The target was a homeodomain-like domain-containing protein from Pseudomonadota: MIIDEVHIPKIPANVAPYVKALGADEAMRLFLSIGGSCIYLPATSTERSVAARTIGEHNVECLAREIGPGYIKIPLARKWVAATMKAKGASHNEIARTLRADVATVRRWFNDENQMSLFRD

The starting design was a 64-residue minibinder: MESKKEKAIREIERLIKKFIKSAEILYEIYKKSGSEDDLEELIRHLRDTPKWLERRIKKILEEA

In silico complex, binder last:
Amino acid sequence: MIIDEVHIPKIPANVAPYVKALGADEAMRLFLSIGGSCIYLPATSTERSVAARTIGEHNVECLAREIGPGYIKIPLARKWVAATMKAKGASHNEIARTLRADVATVRRWFNDENQMSLFRD
Amino acid sequence: MESKKEKAIREIERLIKKFIKSAEILYEIYKKSGSEDDLEELIRHLRDTPKWLERRIKKILEEA
Repeated sequence: MIIDEVHIPKIPANVAPYVKALGADEAMRLFLSIGGSCIYLPATSTERSVAARTIGEHNVECLAREIGPGYIKIPLARKWVAATMKAKGASHNEIARTLRADVATVRRWFNDENQMSLFRD
Repeated sequence: MESKKEKAIREIERLIKKFIKSAEILYEIYKKSGSEDDLEELIRHLRDTPKWLERRIKKILEEA
């Protein structure tokens, strides 16, 4: 049995609106897909918009409601994603594959023992 | 330590700056493309974003 929410990672301020708007799983998918990119969020989503074609109409609606319309930079959030995956029982190897990172790098993130460092990205 | 009123003013300023900056970016994109779709995006931004801003600013002020 895998215990969900064994450890709830602290959410960095730049990540928090995405988790609130989309939930942790969908926010994680967004960051892995287009983290670091800028997109324009329209006030009214249409399936024809660049944003809707990039992240889906539902995600556009949720983000625009929470963050507001306009240009936004999607966080990379690599350390938060890693911490969230670990809290769900993922191995360091699984995390490294998902983030396209060296497993030694992933191990270093968790060996800092200061959980605040996991939220700087 | 910043007061609740000071935090509210700062957040409102941030939101207004974002609205203006986004409009400037949309205009520059339209200028370069000449595309009617890009102009329509700018027009929708100017028409619809203030409605969202009004609602968000009211909420910020209620919590301050």

Two binder helices met a site made up of the target's strand residues Y40, G70 and Y71, the G68–P69 loop, and a helical stretch from A64 to I67. All structures and mutational effects described here were computed, and none was measured. Each mutant was built on the incumbent, the best binder so far, and replaced it only if predicted to be better.

## Mutant 1: R56K

R56, on binder helix 2, hydrogen-bonded to the backbone of target R65 and E66. In the event of R56K, affinity was predicted to stay about the same, so the starting design remained the incumbent. Lysine made no lasting contact, and binder L26 lost touch with target Y71. The arginine's hydrogen bonds therefore seemed dispensable.

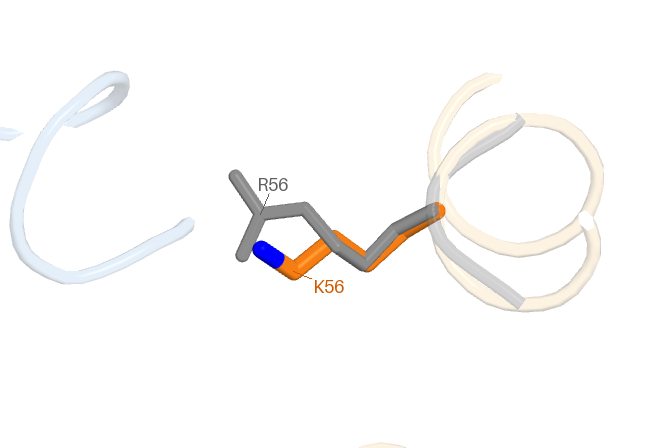
R56K, with the old binder laid onto the new pose and the old side chain gray and the new orange; target residues, blue in close-ups, are too distant to be drawn here. Here and below, any dashes link polar atoms that lie close in one sampled model; only those that persist from model to model count as bonds in the text.

## Mutant 2: D37Y

D37, early in binder helix 2, only grazed target R48. According to the structural model, D37Y increased binding, and this mutant became the incumbent. Tyrosine lay against target S49 and V50 and hydrogen-bonded to the V50 backbone. Its long, hydroxyl-tipped side chain probably reached a surface that aspartate could not.

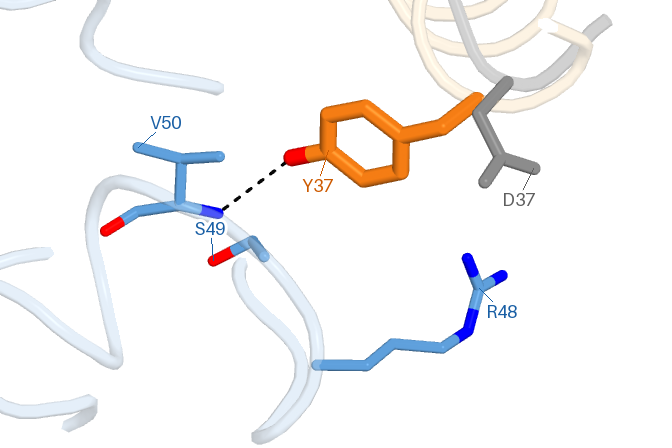
D37Y with target R48, S49 and V50.

## Mutant 3: S22I

S22, on binder helix 1, sat against target G70 and hydrogen-bonded to the Y71 backbone. Following S22I, the binder was expected to bind far less tightly. The complex could not be modeled reliably. Isoleucine lacks the hydroxyl and is probably too bulky for so close an approach to the target's strand.

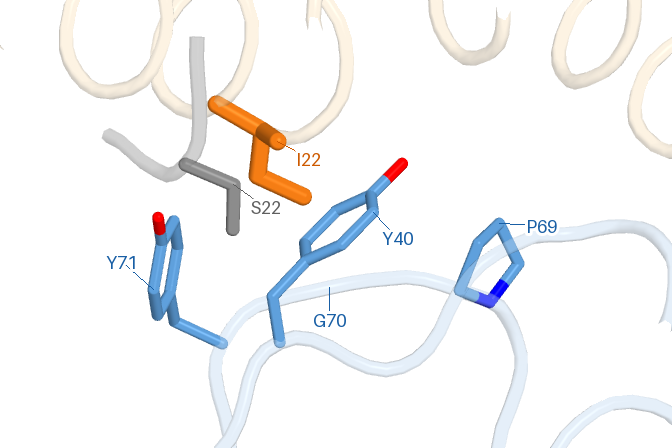
S22I with target Y40, P69, G70 and Y71.

## Mutant 4: Y37L

Binder Y37 contacted target S49 and V50 and hydrogen-bonded to the V50 backbone. With Y37L, the modeled binder appeared to bind less tightly. Leucine merely brushed target R48, much as aspartate had. Hydrophobicity alone was apparently no substitute for tyrosine's reach and hydroxyl.

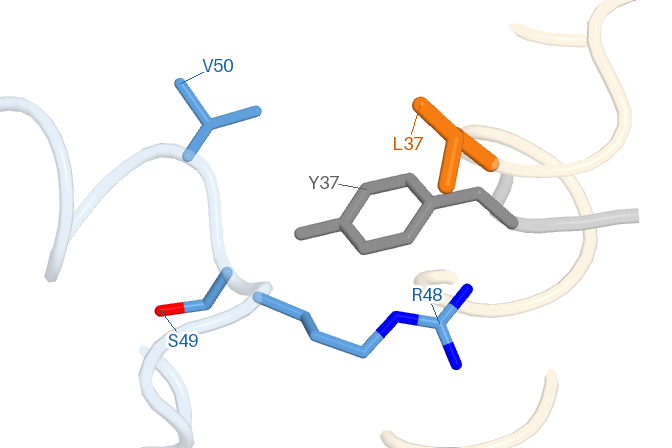
Y37L with target R48, S49 and V50.

## Mutant 5: H45F/T49E

On binder helix 2, H45 rested against target Y40 and hydrogen-bonded to it, while T49 touched target P69. When H45F/T49E was modeled, the complex was greatly destabilized. No dependable binding geometry emerged. Phenylalanine cannot supply histidine's hydrogen bond, and glutamate would bring a charge to a nonpolar proline ring; either could have been responsible.

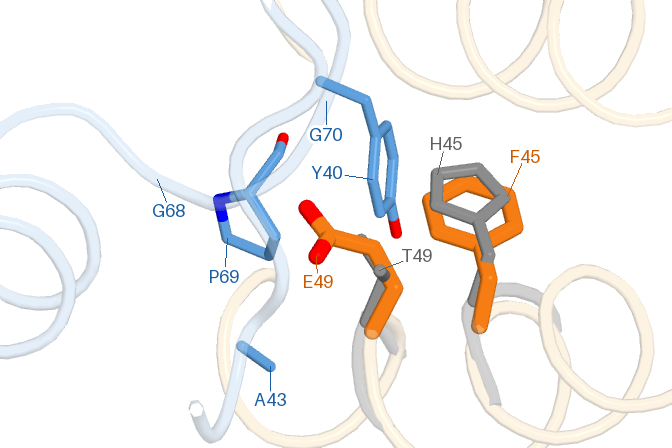
H45F/T49E, laid onto the earlier design's pose, with target Y40, A43 and G68 to G70.

## Mutant 6: L26Y

L26, on binder helix 1, lay against target Y40 and Y71. In the event of L26Y, affinity was predicted to fall sharply. The binder's position became uncertain, perhaps because a broad, rigid ring could not be accommodated beside the two target tyrosines.

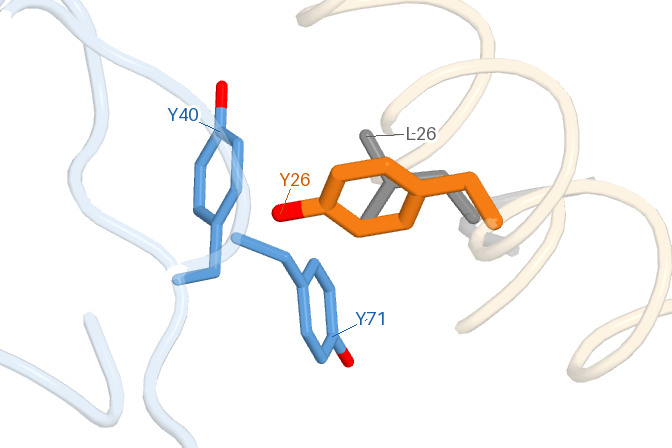
L26Y with target Y40 and Y71.

## Mutant 7: T49L/R56K

Binder T49 touched target P69, and binder R56 hydrogen-bonded to the backbone of target E66. According to the structural model, T49L/R56K greatly decreased binding. Leucine still met P69, but lysine had no stable partner, and binder K18 and L26 lost their packing with target G70 and Y71, respectively. Since R56K alone had been tolerated in the starting design, suspicion fell on the larger side chain at 49, although it was not tested separately.

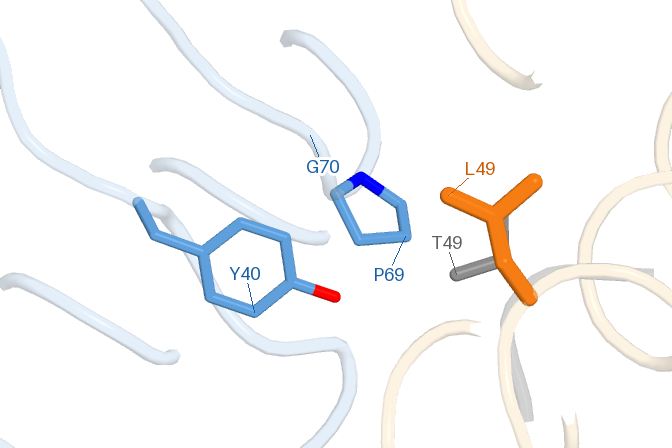
T49L with target Y40, P69 and G70.

## Mutant 8: R44M

R44, on binder helix 2, had no persistent contact with the target. Following R44M, the binder was expected to bind about as tightly as the incumbent, which was retained. Methionine found no partner either, suggesting that neither side chain contributed much. The same K18 and L26 contacts disappeared as in mutant 7, so their loss was unlikely to explain that earlier decline.

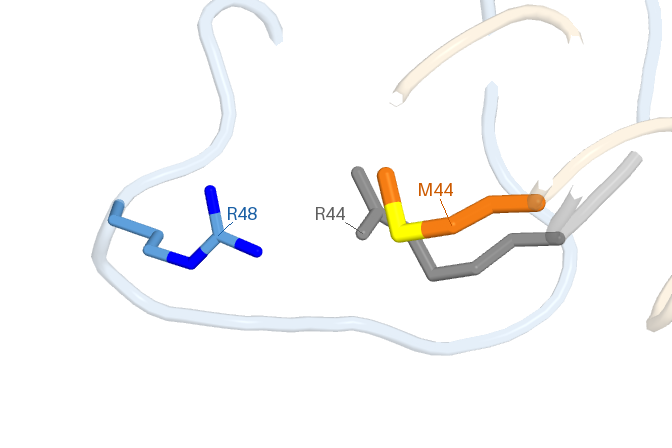
R44M with target R48.

## Mutant 9: L15F/R44Q

Neither L15, on binder helix 1, nor binder R44 engaged the target consistently. With L15F/R44Q, the modeled binder appeared to bind more tightly, and it became the incumbent. Phenylalanine skimmed target I67 and G68, while glutamine hydrogen-bonded to the backbone of target T44. Binder Y37 lost contact with target S49, and binder W52 gave up its hydrogen bond to target A64 and its contact with I67. Glutamine's amide suits an exposed loop backbone, but the gain could not be assigned to either mutation.

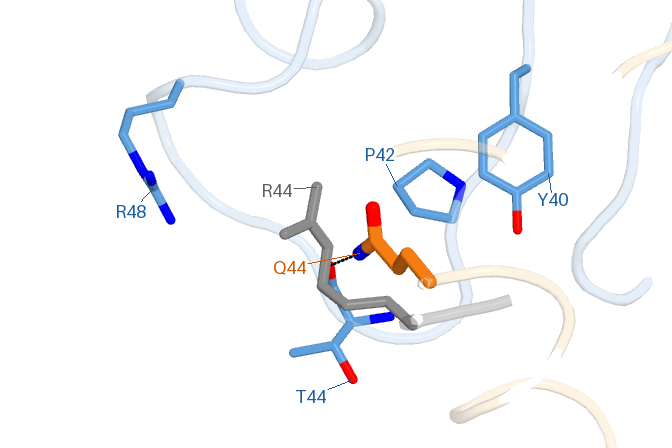
R44Q with target Y40, P42, T44 and R48.

## Mutant 10: D48E

D48, on binder helix 2, lightly touched target A43 and T44. When D48E was modeled, the complex was essentially unaffected, and the incumbent stood. Glutamate stayed just as peripheral, which probably explained the tolerance. Elsewhere, binder E40 formed a salt bridge with target R48, binder Q44 hydrogen-bonded to target Y40, and binder Y37 regained target S49, while binder I29 left target Y71.

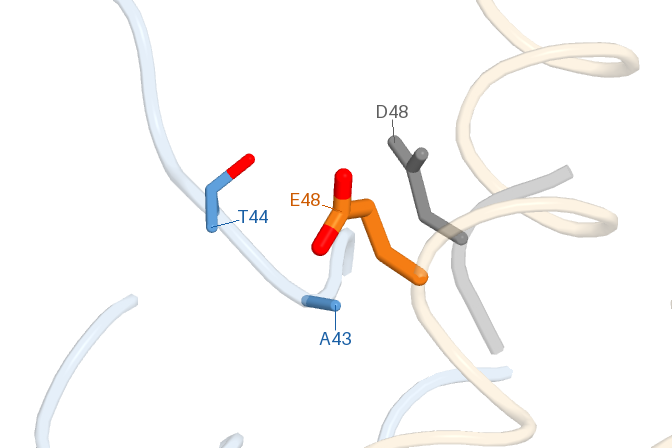
D48E with target A43 and T44.

## Mutant 11: I25V/H45L

I25, on binder helix 1, leaned on target Y71, and binder H45 both touched and hydrogen-bonded to target Y40. In the event of I25V/H45L, affinity was predicted to drop steeply. Both new residues kept their packing partners, but the hydrogen bond was gone, as was the packing of binder I29 on target Y71 and binder Y37 on target V50. New backbone hydrogen bonds from binder W52 to target A64 and R65 did not compensate. Losing histidine's polar ring was a plausible cause, though the smaller valine may also have mattered.

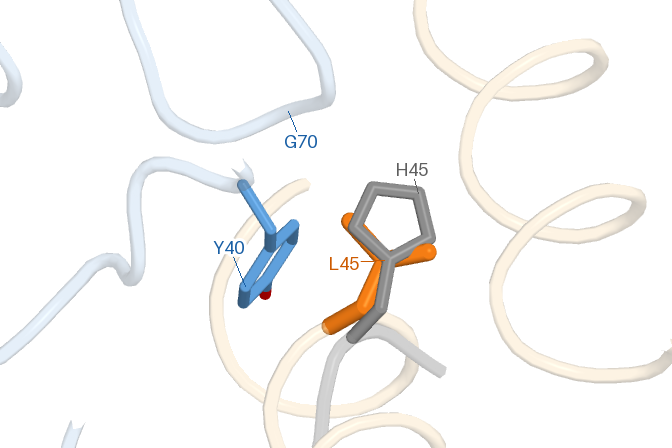
H45L with target Y40 and G70.

## Mutant 12: F15Q/H45W

Binder F15 grazed target I67 and G68, while binder H45 held target Y40 through packing and a hydrogen bond. According to the structural model, F15Q/H45W severely decreased binding. The model offered no trustworthy arrangement of the two chains. Tryptophan can donate a hydrogen bond, but its double ring may have crowded Y40; the removal of phenylalanine could also have contributed.

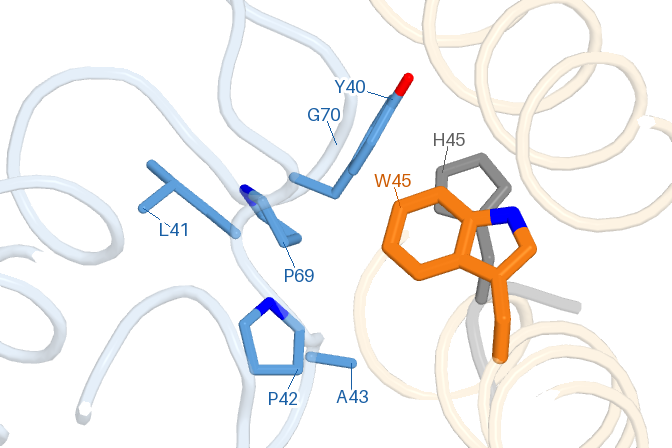
H45W with target Y40 to A43, P69 and G70.

## Mutant 13: I29Y

I29, on binder helix 1, rested on target Y71. Following I29Y, the binder was expected to bind less tightly. Tyrosine still contacted Y71, and binder W52 recovered its hydrogen bond to the target A64 backbone, so the contacts did not explain the decline.

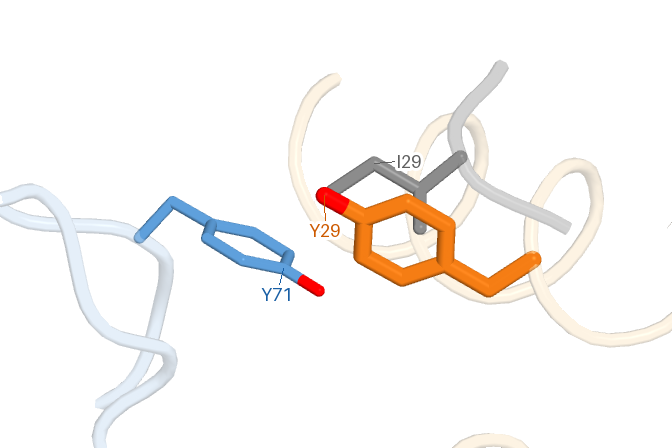
I29Y with target Y71.

## Mutant 14: Y37I/D48P

Binder Y37 lay against target V50 and hydrogen-bonded to its backbone, whereas binder D48 only skirted target A43 and T44. With Y37I/D48P, the modeled binder appeared to bind far less tightly. Its placement on the target was unresolved. Isoleucine lacks tyrosine's reach and hydroxyl, and proline may have distorted helix 2, so both mutations were plausible liabilities.

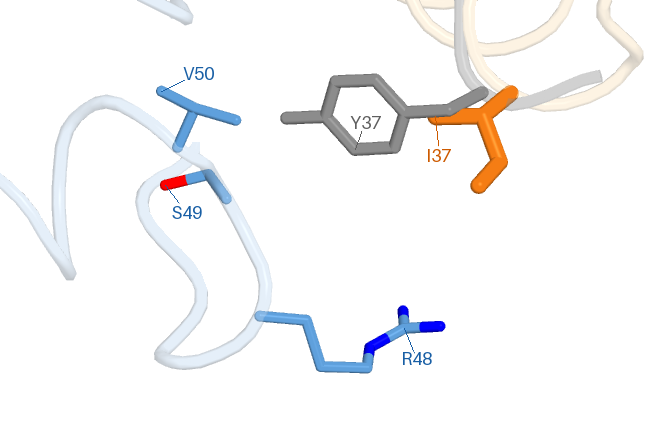
Y37I, laid onto the earlier design's pose, with target R48, S49 and V50.

## Mutant 15: L26R/R56K

Binder L26 touched target Y40, and binder R56 hydrogen-bonded to the backbone of target R65. When L26R/R56K was modeled, the stability of the complex was about unchanged, leaving the incumbent in place. Arginine contacted both Y40 and target Y71, hydrogen-bonding to the latter, and lysine preserved the bond to R65. Binder K18 gained packing along target I67 to P69, while binder I29, Y37 and E41 each lost a packing contact. Flexibility may have let arginine fit at position 26 where tyrosine apparently could not.

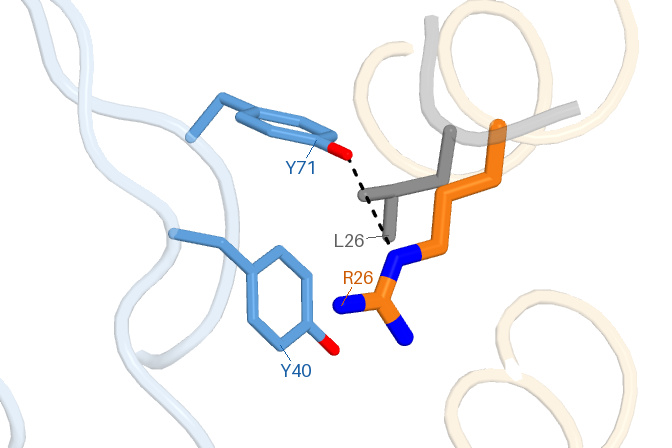
L26R with target Y40 and Y71.

## Mutant 16: L26Q/E41G

Binder L26 and E41, the latter on helix 2, both lay against target Y40. In the event of L26Q/E41G, affinity was predicted to decrease. Glutamine touched Y40 and target Y71, but glycine made no stable contact, and binder Y37 no longer packed against target V50. Glycine removes a side chain and tends to loosen helices, making it the likelier cause, although the two mutations were not separated.

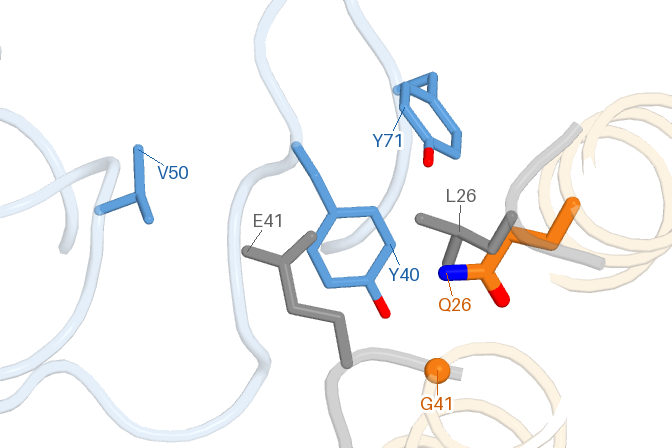
L26Q/E41G with target Y40, V50 and Y71.

## Mutant 17: F15W/E41F

Binder F15 made glancing contact with target I67 and G68, and binder E41 rested against target Y40. According to the structural model, F15W/E41F left binding about the same, and it was not carried forward. Tryptophan settled more fully onto I67 and G68, and phenylalanine touched both Y40 and target V50. Binder K18 gained packing with G68, but binder Y37 lost its packing with V50. There seemed to be room for the larger rings, with no net benefit.

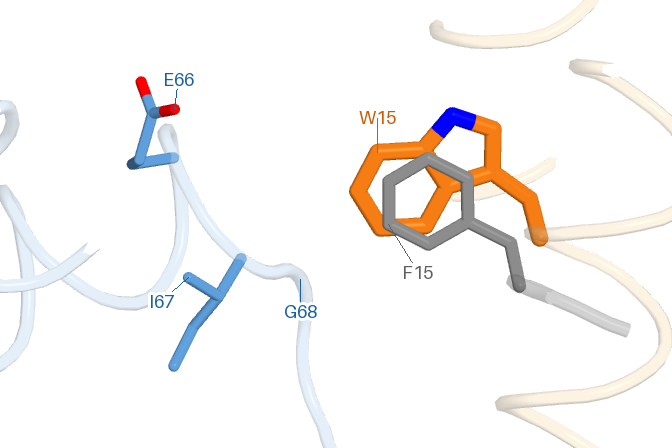
F15W with target E66, I67 and G68.

## The final design and the target's preferences

The best design was mutant 9, which carried L15F/D37Y/R44Q relative to the start: MESKKEKAIREIERFIKKFIKSAEILYEIYKKSGSEYDLEELIQHLRDTPKWLERRIKKILEEA

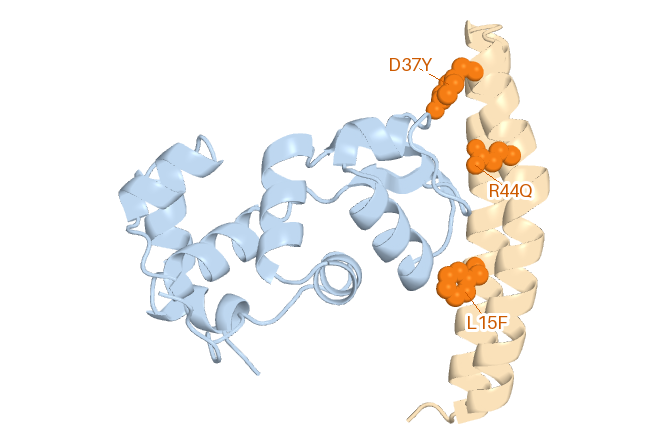
The final complex, with the target pale blue, the binder pale orange, and side chains that differ from the start as orange spheres.

Its interface was modeled with confidence, and it was predicted to bind far better than the starting design.

The predictions favored a close fit around target Y40 and the P69–Y71 segment. On binder helix 1, this meant a small hydrogen-bonding serine at 22, isoleucines at 25 and 29 against target Y71, and leucine, or possibly flexible arginine, at 26. On helix 2, it meant histidine at 45 against target Y40 and compact threonine at 49 against target P69, although both were varied only in double mutants. Binder K18, bonded to the backbone of target I67 and G68, and binder W52, lying on target A43, G68 and P69, completed this surface but were never mutated.

At the edges, the predictions favored tyrosine at binder position 37, reaching the backbone of target V50, and the pairing of phenylalanine at 15 with glutamine at 44. Conservative changes at 48 and 56 were tolerated. The models argued against isoleucine at 22, tyrosine at 26 or 29, and aliphatic residues at 37. With less certainty, they also disfavored replacing H45, enlarging T49, or putting glycine or proline into helix 2.